Engineer: How does a binder hold on to a site where greasy side chains sit right beside acidic ones? The target is a DNA-binding NtrC family response regulator from Alphaproteobacteria, possibly just one domain of it, and the binder is an 89-residue minibinder.

Target: MIAIKGSCWMETSTIPFALVVDDDPIILMDACDILENVGFRCHSADDGDAAKEMLPGHADGITLLFSDVEMPGDTNGFALAHHVSTHWPWIEIVIASGNVKPAPGDMPEKATFIGKPFSAALVHEHLREKMPEGKKPEPLRKAV

Starting binder: PLTAFERFGRNFEPYAEYLRTAPAEKARKSGEYLLYRFFDILPEAQGPAQAERNAEEYRRQYEEIKALFRAGRNEEALRRIRELYRLHQ

Co-folded model of the target and the binder:
């Protein structure tokens, strides 16, 4: 593959990052584990304010925000989603919410949600369906 | 690379410590999530045939341990998960 540079759209050094945001350390670690198992590398933050602080320095490599809604501080997950959609519109946004579906306008129009609790299978299928092929890590992409 | 079952085992005691120190409502919610994930990965570690044979027992164990978390009996719930983990290693 690397020897045929013009034909390889993905190289080993271009593995995409996901940013995972959740104030629950069990859920934060588990979501990172799920996303790494499908081929992302992960940045993590324990609230929306911390996520906003780190994003300017890391956003170029991030293709996915995976965020909780209810978090302490000045930036909840909906506010974070709107902020990211405005500043880094290439980042796909998934909101992890309890059993209640977000109301219209709660999150950016292009954002999607999954329910908590979530399984690895639920996250895999959601990302396979919702993410553009060019933003997916290799294991999530369609086979030849 | 480690399986999801092996990673759960590696992370379990740090998770248990968090549940001991977290505020009660957060501990309940986090404990129920931990329980959900344990029973989500347990059948996968056993393979489809074994998982099918165990499905009703796993459902019963899940509901019993969930009730312990909902009652605030977190240490008892954690002991049940730990024992089930050891039985399936």
């Amino acid at each position: 593959m690397i020897a045929i540079k013009g034909s390889c759209w993905m190289e080993t050094s271009t593995i995409p990052f996901a940013l995972v945001v959740d104030d629950d350390p069990i859920i934060l670690m588990d979501a990172c584990d799920i996303l790494e198992n499908v081929g992302f590398r992960c940045h993590s933050a324990d609230d929306g304010d911390a996520a906003k602080e780190m994003l300017p320095g890391h956003a170029d490599g991030i293709t996915l925000l995976f965020s909780d809604v209810e978090m302490p501080g000045d930036t909840n997950g909906f506010a974070l989603a709107h902020h990211v959609s405005t500043h880094w519109p290439w980042i796909e946004i998934v909101i992890a919410s309890g059993n209640v579906k977000p109301a219209p306008g709660d999150m950016p129009e292009k954002a999607t949600f999954i329910g908590k609790p979530f399984s690895a299978a639920l996250v895999h299928e959601h990302l396979r369906e919702k993410m553009p092929e060019g933003k997916k890590p290799e294991p999530l992409r369609k086979a030849v | 690379p480690l399986t999801a079952f092996e990673r759960f085992g590696r992370n379990f005691e740090p998770y248990a410590e968090y549940l001991r120190t977290a505020p009660a409502e957060k501990a309940r919610k986090s404990g129920e999530y931990l329980l959900y994930r344990f029973f989500d990965i347990l059948p996968e570690a056993q393979g489809p045939a074994q998982a099918e044979r165990n499905a009703e027992e796993y459902r019963r164990q899940y509901e019993e341990i969930k009730a312990l978390f909902r009652a605030g009996r977190n240490e008892e719930a954690l002991r049940r998960i730990r024992e089930l983990y050891r039985l399936h290693q």

Analyst: It has to cover nonpolar surface while accommodating the charges. One target helix carries I26, I27 and M29 alongside D30 and D33, while nearby loops supply D23, D24 and P117 to S119. The binder meets them with helices 1 and 2. Every structure and outcome here is a model's prediction, untested by experiment.

Engineer: What does K26N do? The binder's K26, on helix 2, forms a salt bridge with the target's D23.

Analyst: Predicted binding is weaker. The shorter, neutral asparagine finds no lasting contact, so the lost charge pair is the likely cost.

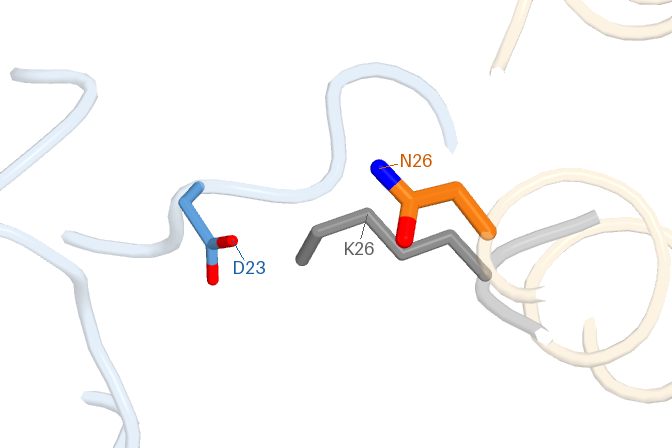
K26N near target D23, with the old side chain gray, the new one orange and the target blue. Dashes in these pictures mark polar contacts in a single prediction; some don't hold up in repeat predictions, and the text doesn't count them.

Engineer: What about S30G with L34I? On the same binder helix, S30 hydrogen-bonds to target D24 and L34 rests against target I26.

Analyst: This mutant has much weaker predicted binding. Glycine loses the hydrogen bond and only grazes I26, which isoleucine still contacts. Binder Y33 leaves F118, though binder R10 gains a salt bridge with D33. Both swaps could also destabilize the helix, and their effects can't be separated.

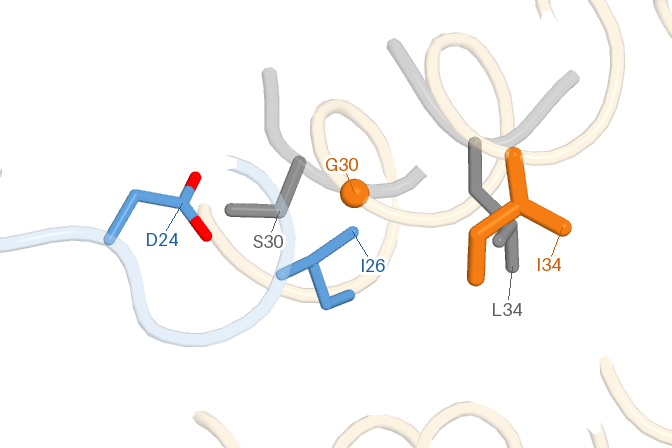
S30G and L34I with target D24 and I26.

Engineer: Binder Y36, further along helix 2, lies against the target's P117, F118 and S119. How does Y36V fare?

Analyst: Predicted binding becomes far weaker. Valine touches only P117, and is probably too small to span the loop.

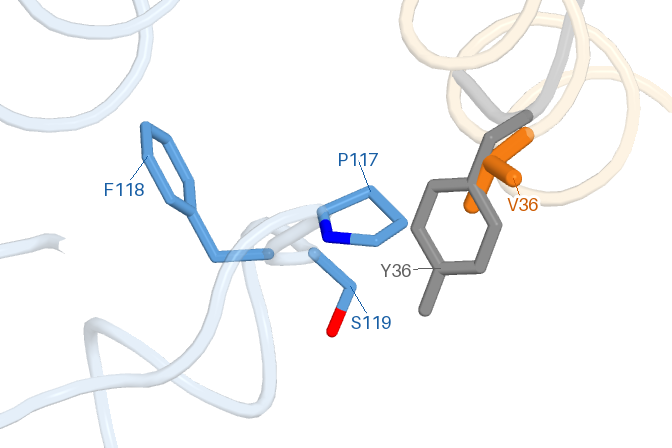
Y36V with target P117, F118 and S119.

Engineer: And Y36L, putting leucine against that loop?

Analyst: The predicted weakening is large here too. Leucine also reaches only P117, suggesting that a flat ring covers this surface in a way branched side chains can't.

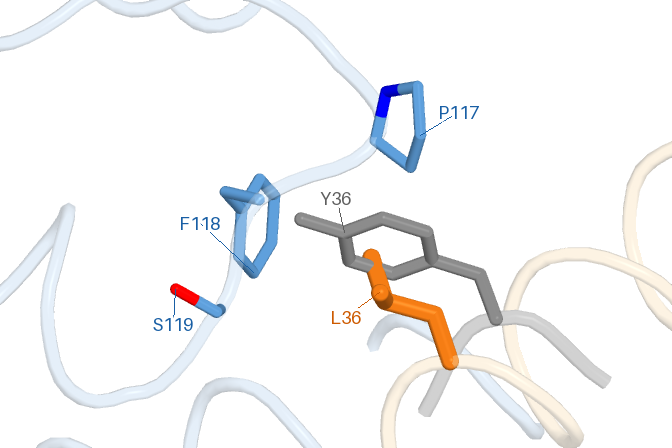
Y36L beside target P117, F118 and S119.

Engineer: Binder Y33, on helix 2, contacts target I27, D30, P117 and F118, and hydrogen-bonds to D30. What happens with Y33H?

Analyst: Predicted binding is about the same, so the parent sequence stays. Histidine loses P117 but keeps the rest, including the hydrogen bond, and binder D40 gains a hydrogen bond to the target's A120 backbone. Another ring that can donate a hydrogen bond apparently serves.

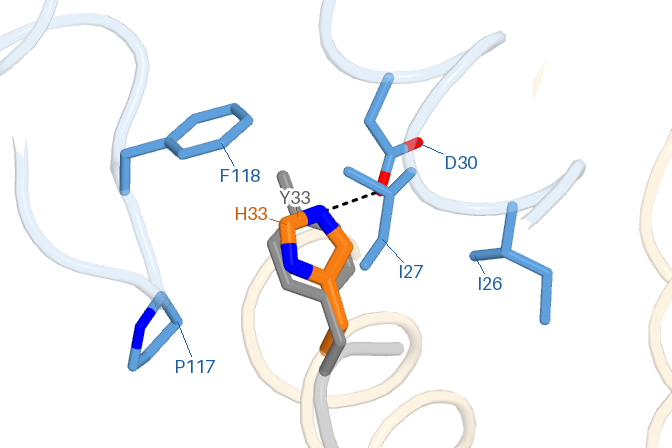
Y33H among target I27, D30, P117 and F118.

Engineer: Suppose Y33F comes with R37E. Besides Y33's contacts, that involves binder R37, a helical turn away, which lies against target D30 and I34 and forms a salt bridge with D30.

Analyst: The pair makes predicted binding much weaker. Phenylalanine keeps the packing but cannot hydrogen-bond to D30, while glutamate puts negative charge near target D30 and D33. Repulsion is a plausible cause, but neither swap is isolated.

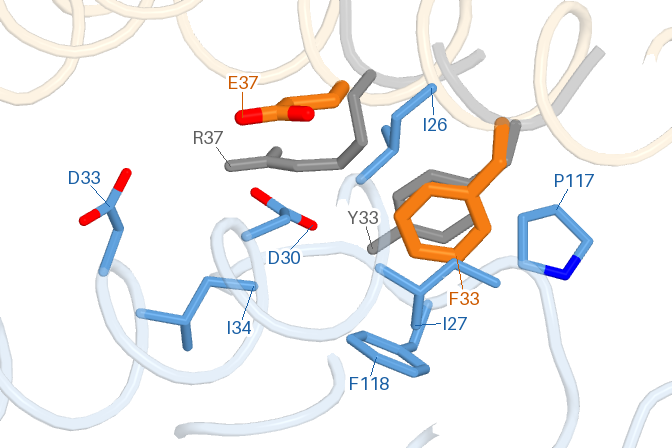
Y33F and R37E with target I27, D30, D33 and I34.

Engineer: How about Y33D with L34V, changing the binder's ring beside D30 and its leucine on I26?

Analyst: Binding is predicted to be far weaker. The model can't place this mutant reliably, so there are no contacts to interpret. An acid facing D30 and reduced nonpolar bulk could both contribute.

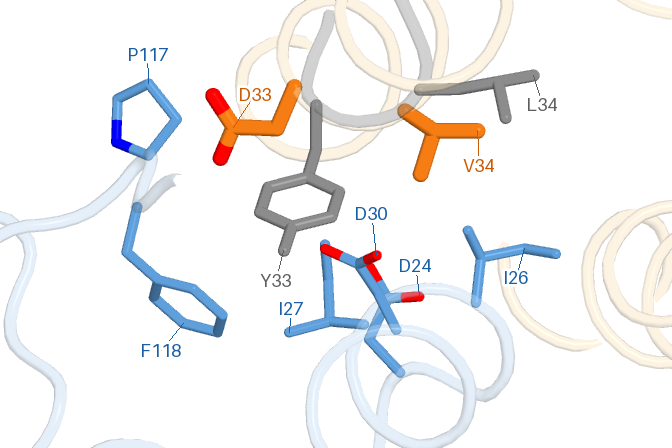
Y33D and L34V with target I26, I27, D30 and F118.

Engineer: What does Y33R do, replacing the tyrosine's hydrogen bond to D30 with an opposite charge?

Analyst: It gives much weaker predicted binding. Arginine does form a salt bridge with D30, hydrogen-bonds to the F118 backbone and touches I27 and F118. Binder R7, S30 and R37 gain contacts too. P117 is lost, but histidine loses it harmlessly, so the missing ring seems the better explanation.

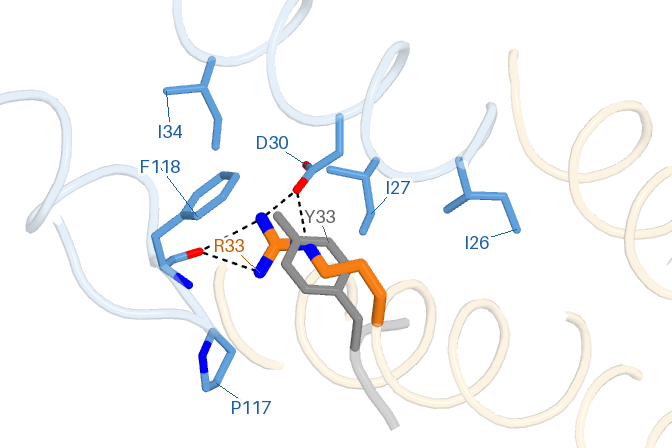
Y33R with target I27, D30, P117 and F118.

Engineer: On helix 1, binder R7 leans on target D33 and forms a salt bridge with it. What about R7N?

Analyst: Predicted binding is stronger, and R7N enters the parent sequence. Asparagine hardly reaches D33, so the contacts don't explain the gain. That salt bridge appears dispensable.

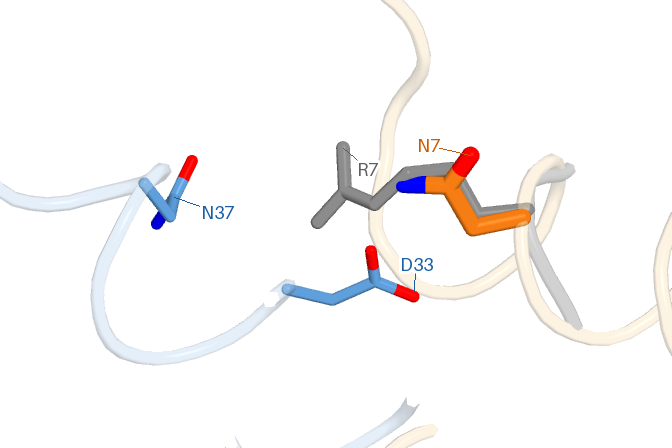
R7N near target D33 and N37.

Engineer: Binder P14, also in helix 1, has no consistent contact with the target. What comes of P14A?

Analyst: Stronger predicted binding, so the parent sequence now carries R7N and P14A. Alanine makes no lasting contact either, but binder N11 now settles against target M29. Proline lacks the backbone NH that helices use for hydrogen bonding, so replacing it may let this stretch sit better.

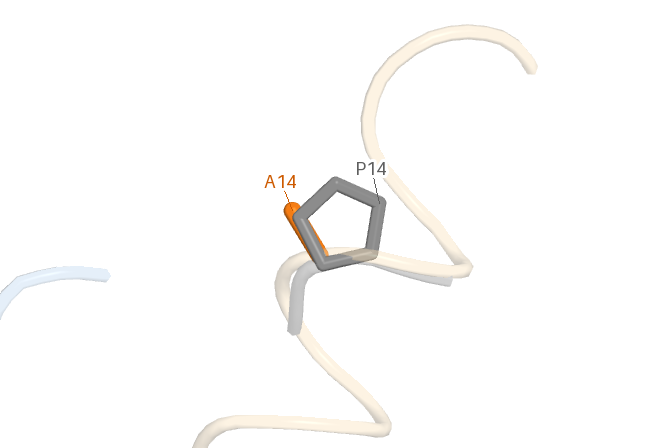
P14A, with no target residue close enough to draw.

Engineer: How do L19M and K26Y fare together? Binder L19, on helix 1, touches target I26, and K26 pairs with target D23.

Analyst: Predicted binding ends up far weaker. Methionine still touches I26, but tyrosine finds no stable partner. Binder L34 also leaves I26, and D40 loses a hydrogen bond to the A120 backbone that this parent sequence has. Losing the salt bridge fits the K26N result, though methionine may share the blame.

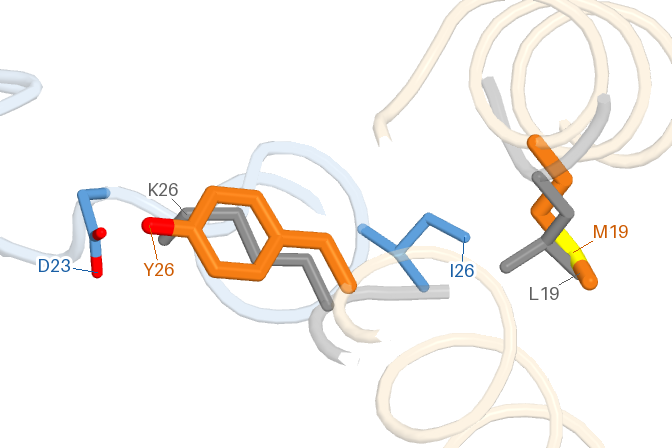
L19M and K26Y with target D23 and I26.

Engineer: And Y33K, where the binder's tyrosine sits among I27, D30, P117 and F118?

Analyst: The prediction is for much weaker binding. Lysine pairs with D30, hydrogen-bonds to the F118 backbone and touches I27, but gives up packing against P117 and F118. As with arginine, charge seems a poor substitute for a ring.

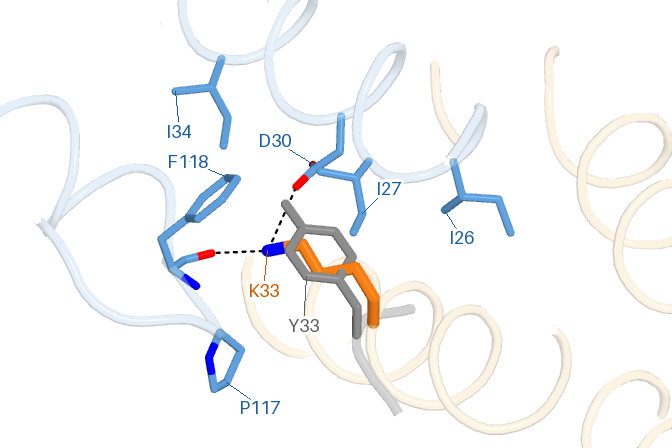
Y33K with target I27, D30, P117 and F118.

Engineer: What does Y36E do to the binder's contact with the P117 to S119 loop?

Analyst: Predicted binding weakens sharply. Glutamate retains only P117. Binder D40 loses S119 and A120, and L34 loses I26, although N11 gains a hydrogen bond to D33. A flexible acid probably covers this loop poorly.

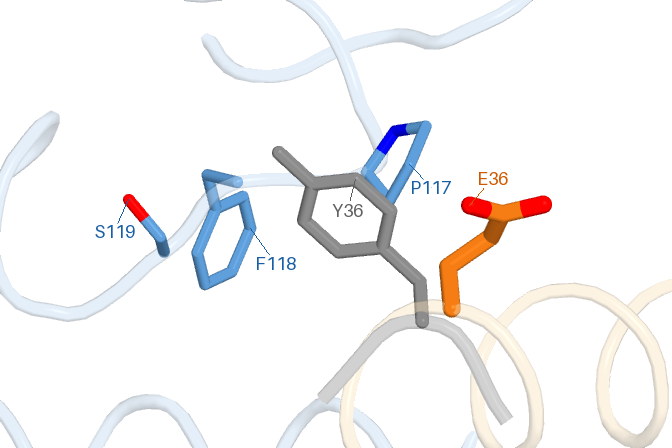
Y36E with target P117, F118 and S119.

Engineer: What about Y36N, a neutral polar side chain in place of that ring on the loop?

Analyst: It too is far weaker in predicted binding. Asparagine just brushes P117, and binder D40 comes off S119. With uncharged replacements also suffering, lost ring surface is the likely common cause.

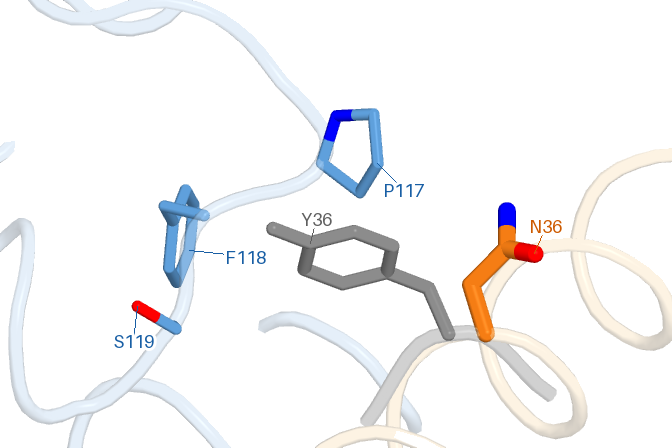
Y36N beside target P117, F118 and S119.

Engineer: Binder Y15, on helix 1, rests on target I26 and M29. How does Y15L compare?

Analyst: Much weaker binding is predicted. Leucine touches the same residues, so the contacts alone don't account for it. The ring may fit more closely or help support the binder's fold.

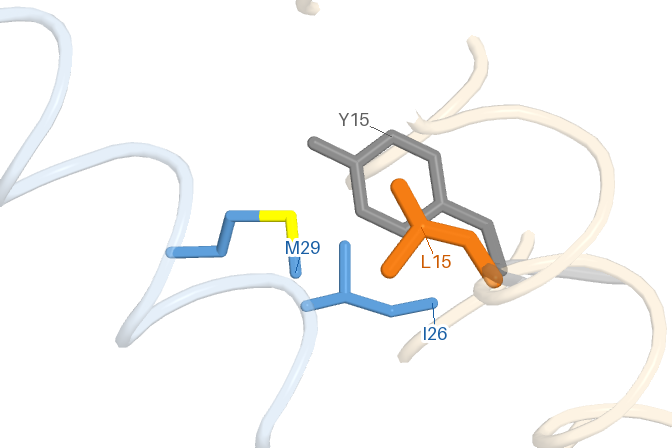
Y15L with target I26 and M29.

Engineer: And N11L with Y36F? Binder N11, on helix 1, touches target M29, and Y36 spans P117 to S119.

Analyst: Predicted binding comes out stronger, and both swaps join the parent sequence. Leucine contacts I26, M29 and D30, while phenylalanine keeps the loop contacts. Binder R10 gains M29 and a salt bridge with D33, and S30 gains I26. Meanwhile Y15 leaves M29, and L19 and L34 leave I26. Leucine plausibly covers the nonpolar patch better while the ring preserves loop packing, but neither can be credited alone.

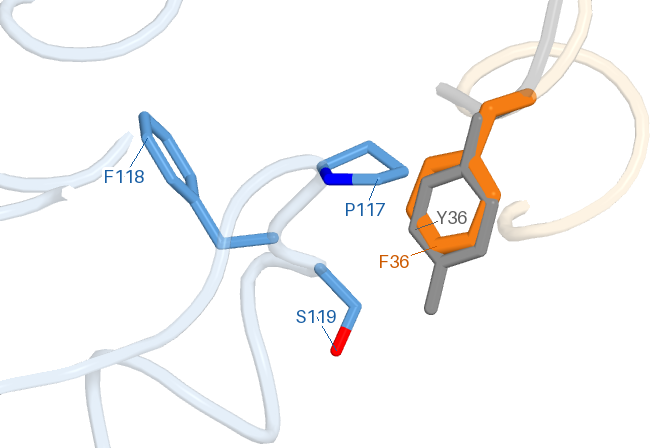
Y36F with target P117, F118 and S119.

Engineer: Which design is best overall?

Analyst: The one carrying R7N, N11L, P14A and Y36F. Its predicted binding is far stronger than the starting binder's, and its interface is modelled with confidence.

Final binder: PLTAFENFGRLFEAYAEYLRTAPAEKARKSGEYLLFRFFDILPEAQGPAQAERNAEEYRRQYEEIKALFRAGRNEEALRRIRELYRLHQ

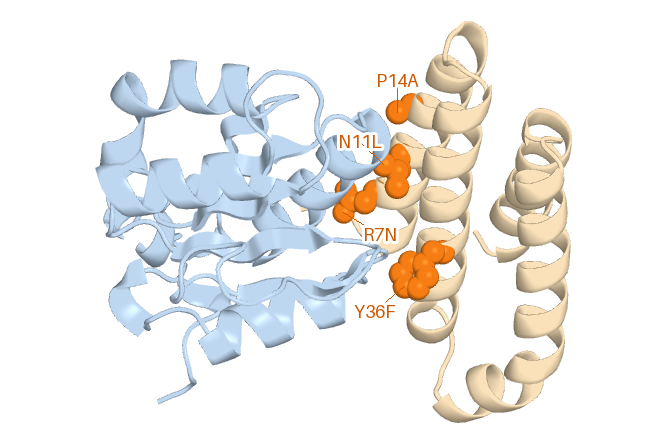
The final complex, with the target pale blue, the binder pale orange and side chains that differ from the start as orange spheres.

Engineer: So what does this target want from a binder?

Analyst: The predictions favor rings on helix 2: tyrosine or histidine at binder position 33, packing against I27 and F118 while hydrogen-bonding to D30, and phenylalanine or tyrosine at 36 across the P117 loop. On helix 1 they favor Y15 against I26, alanine over proline at 14, and asparagine over arginine at 7. The best design also covers the P25, I26 and M29 patch with L11, A14 and Y18.

For the target's acids, they favor keeping binder K26 opposite D23. With less certainty, since these change only in paired swaps, they support S30 at D24 and R37 at D30. They disfavor charged side chains at 33, even those that form a salt bridge, nonaromatic ones at 36, leucine at 15, and probably any added acid facing the target's D30 and D33.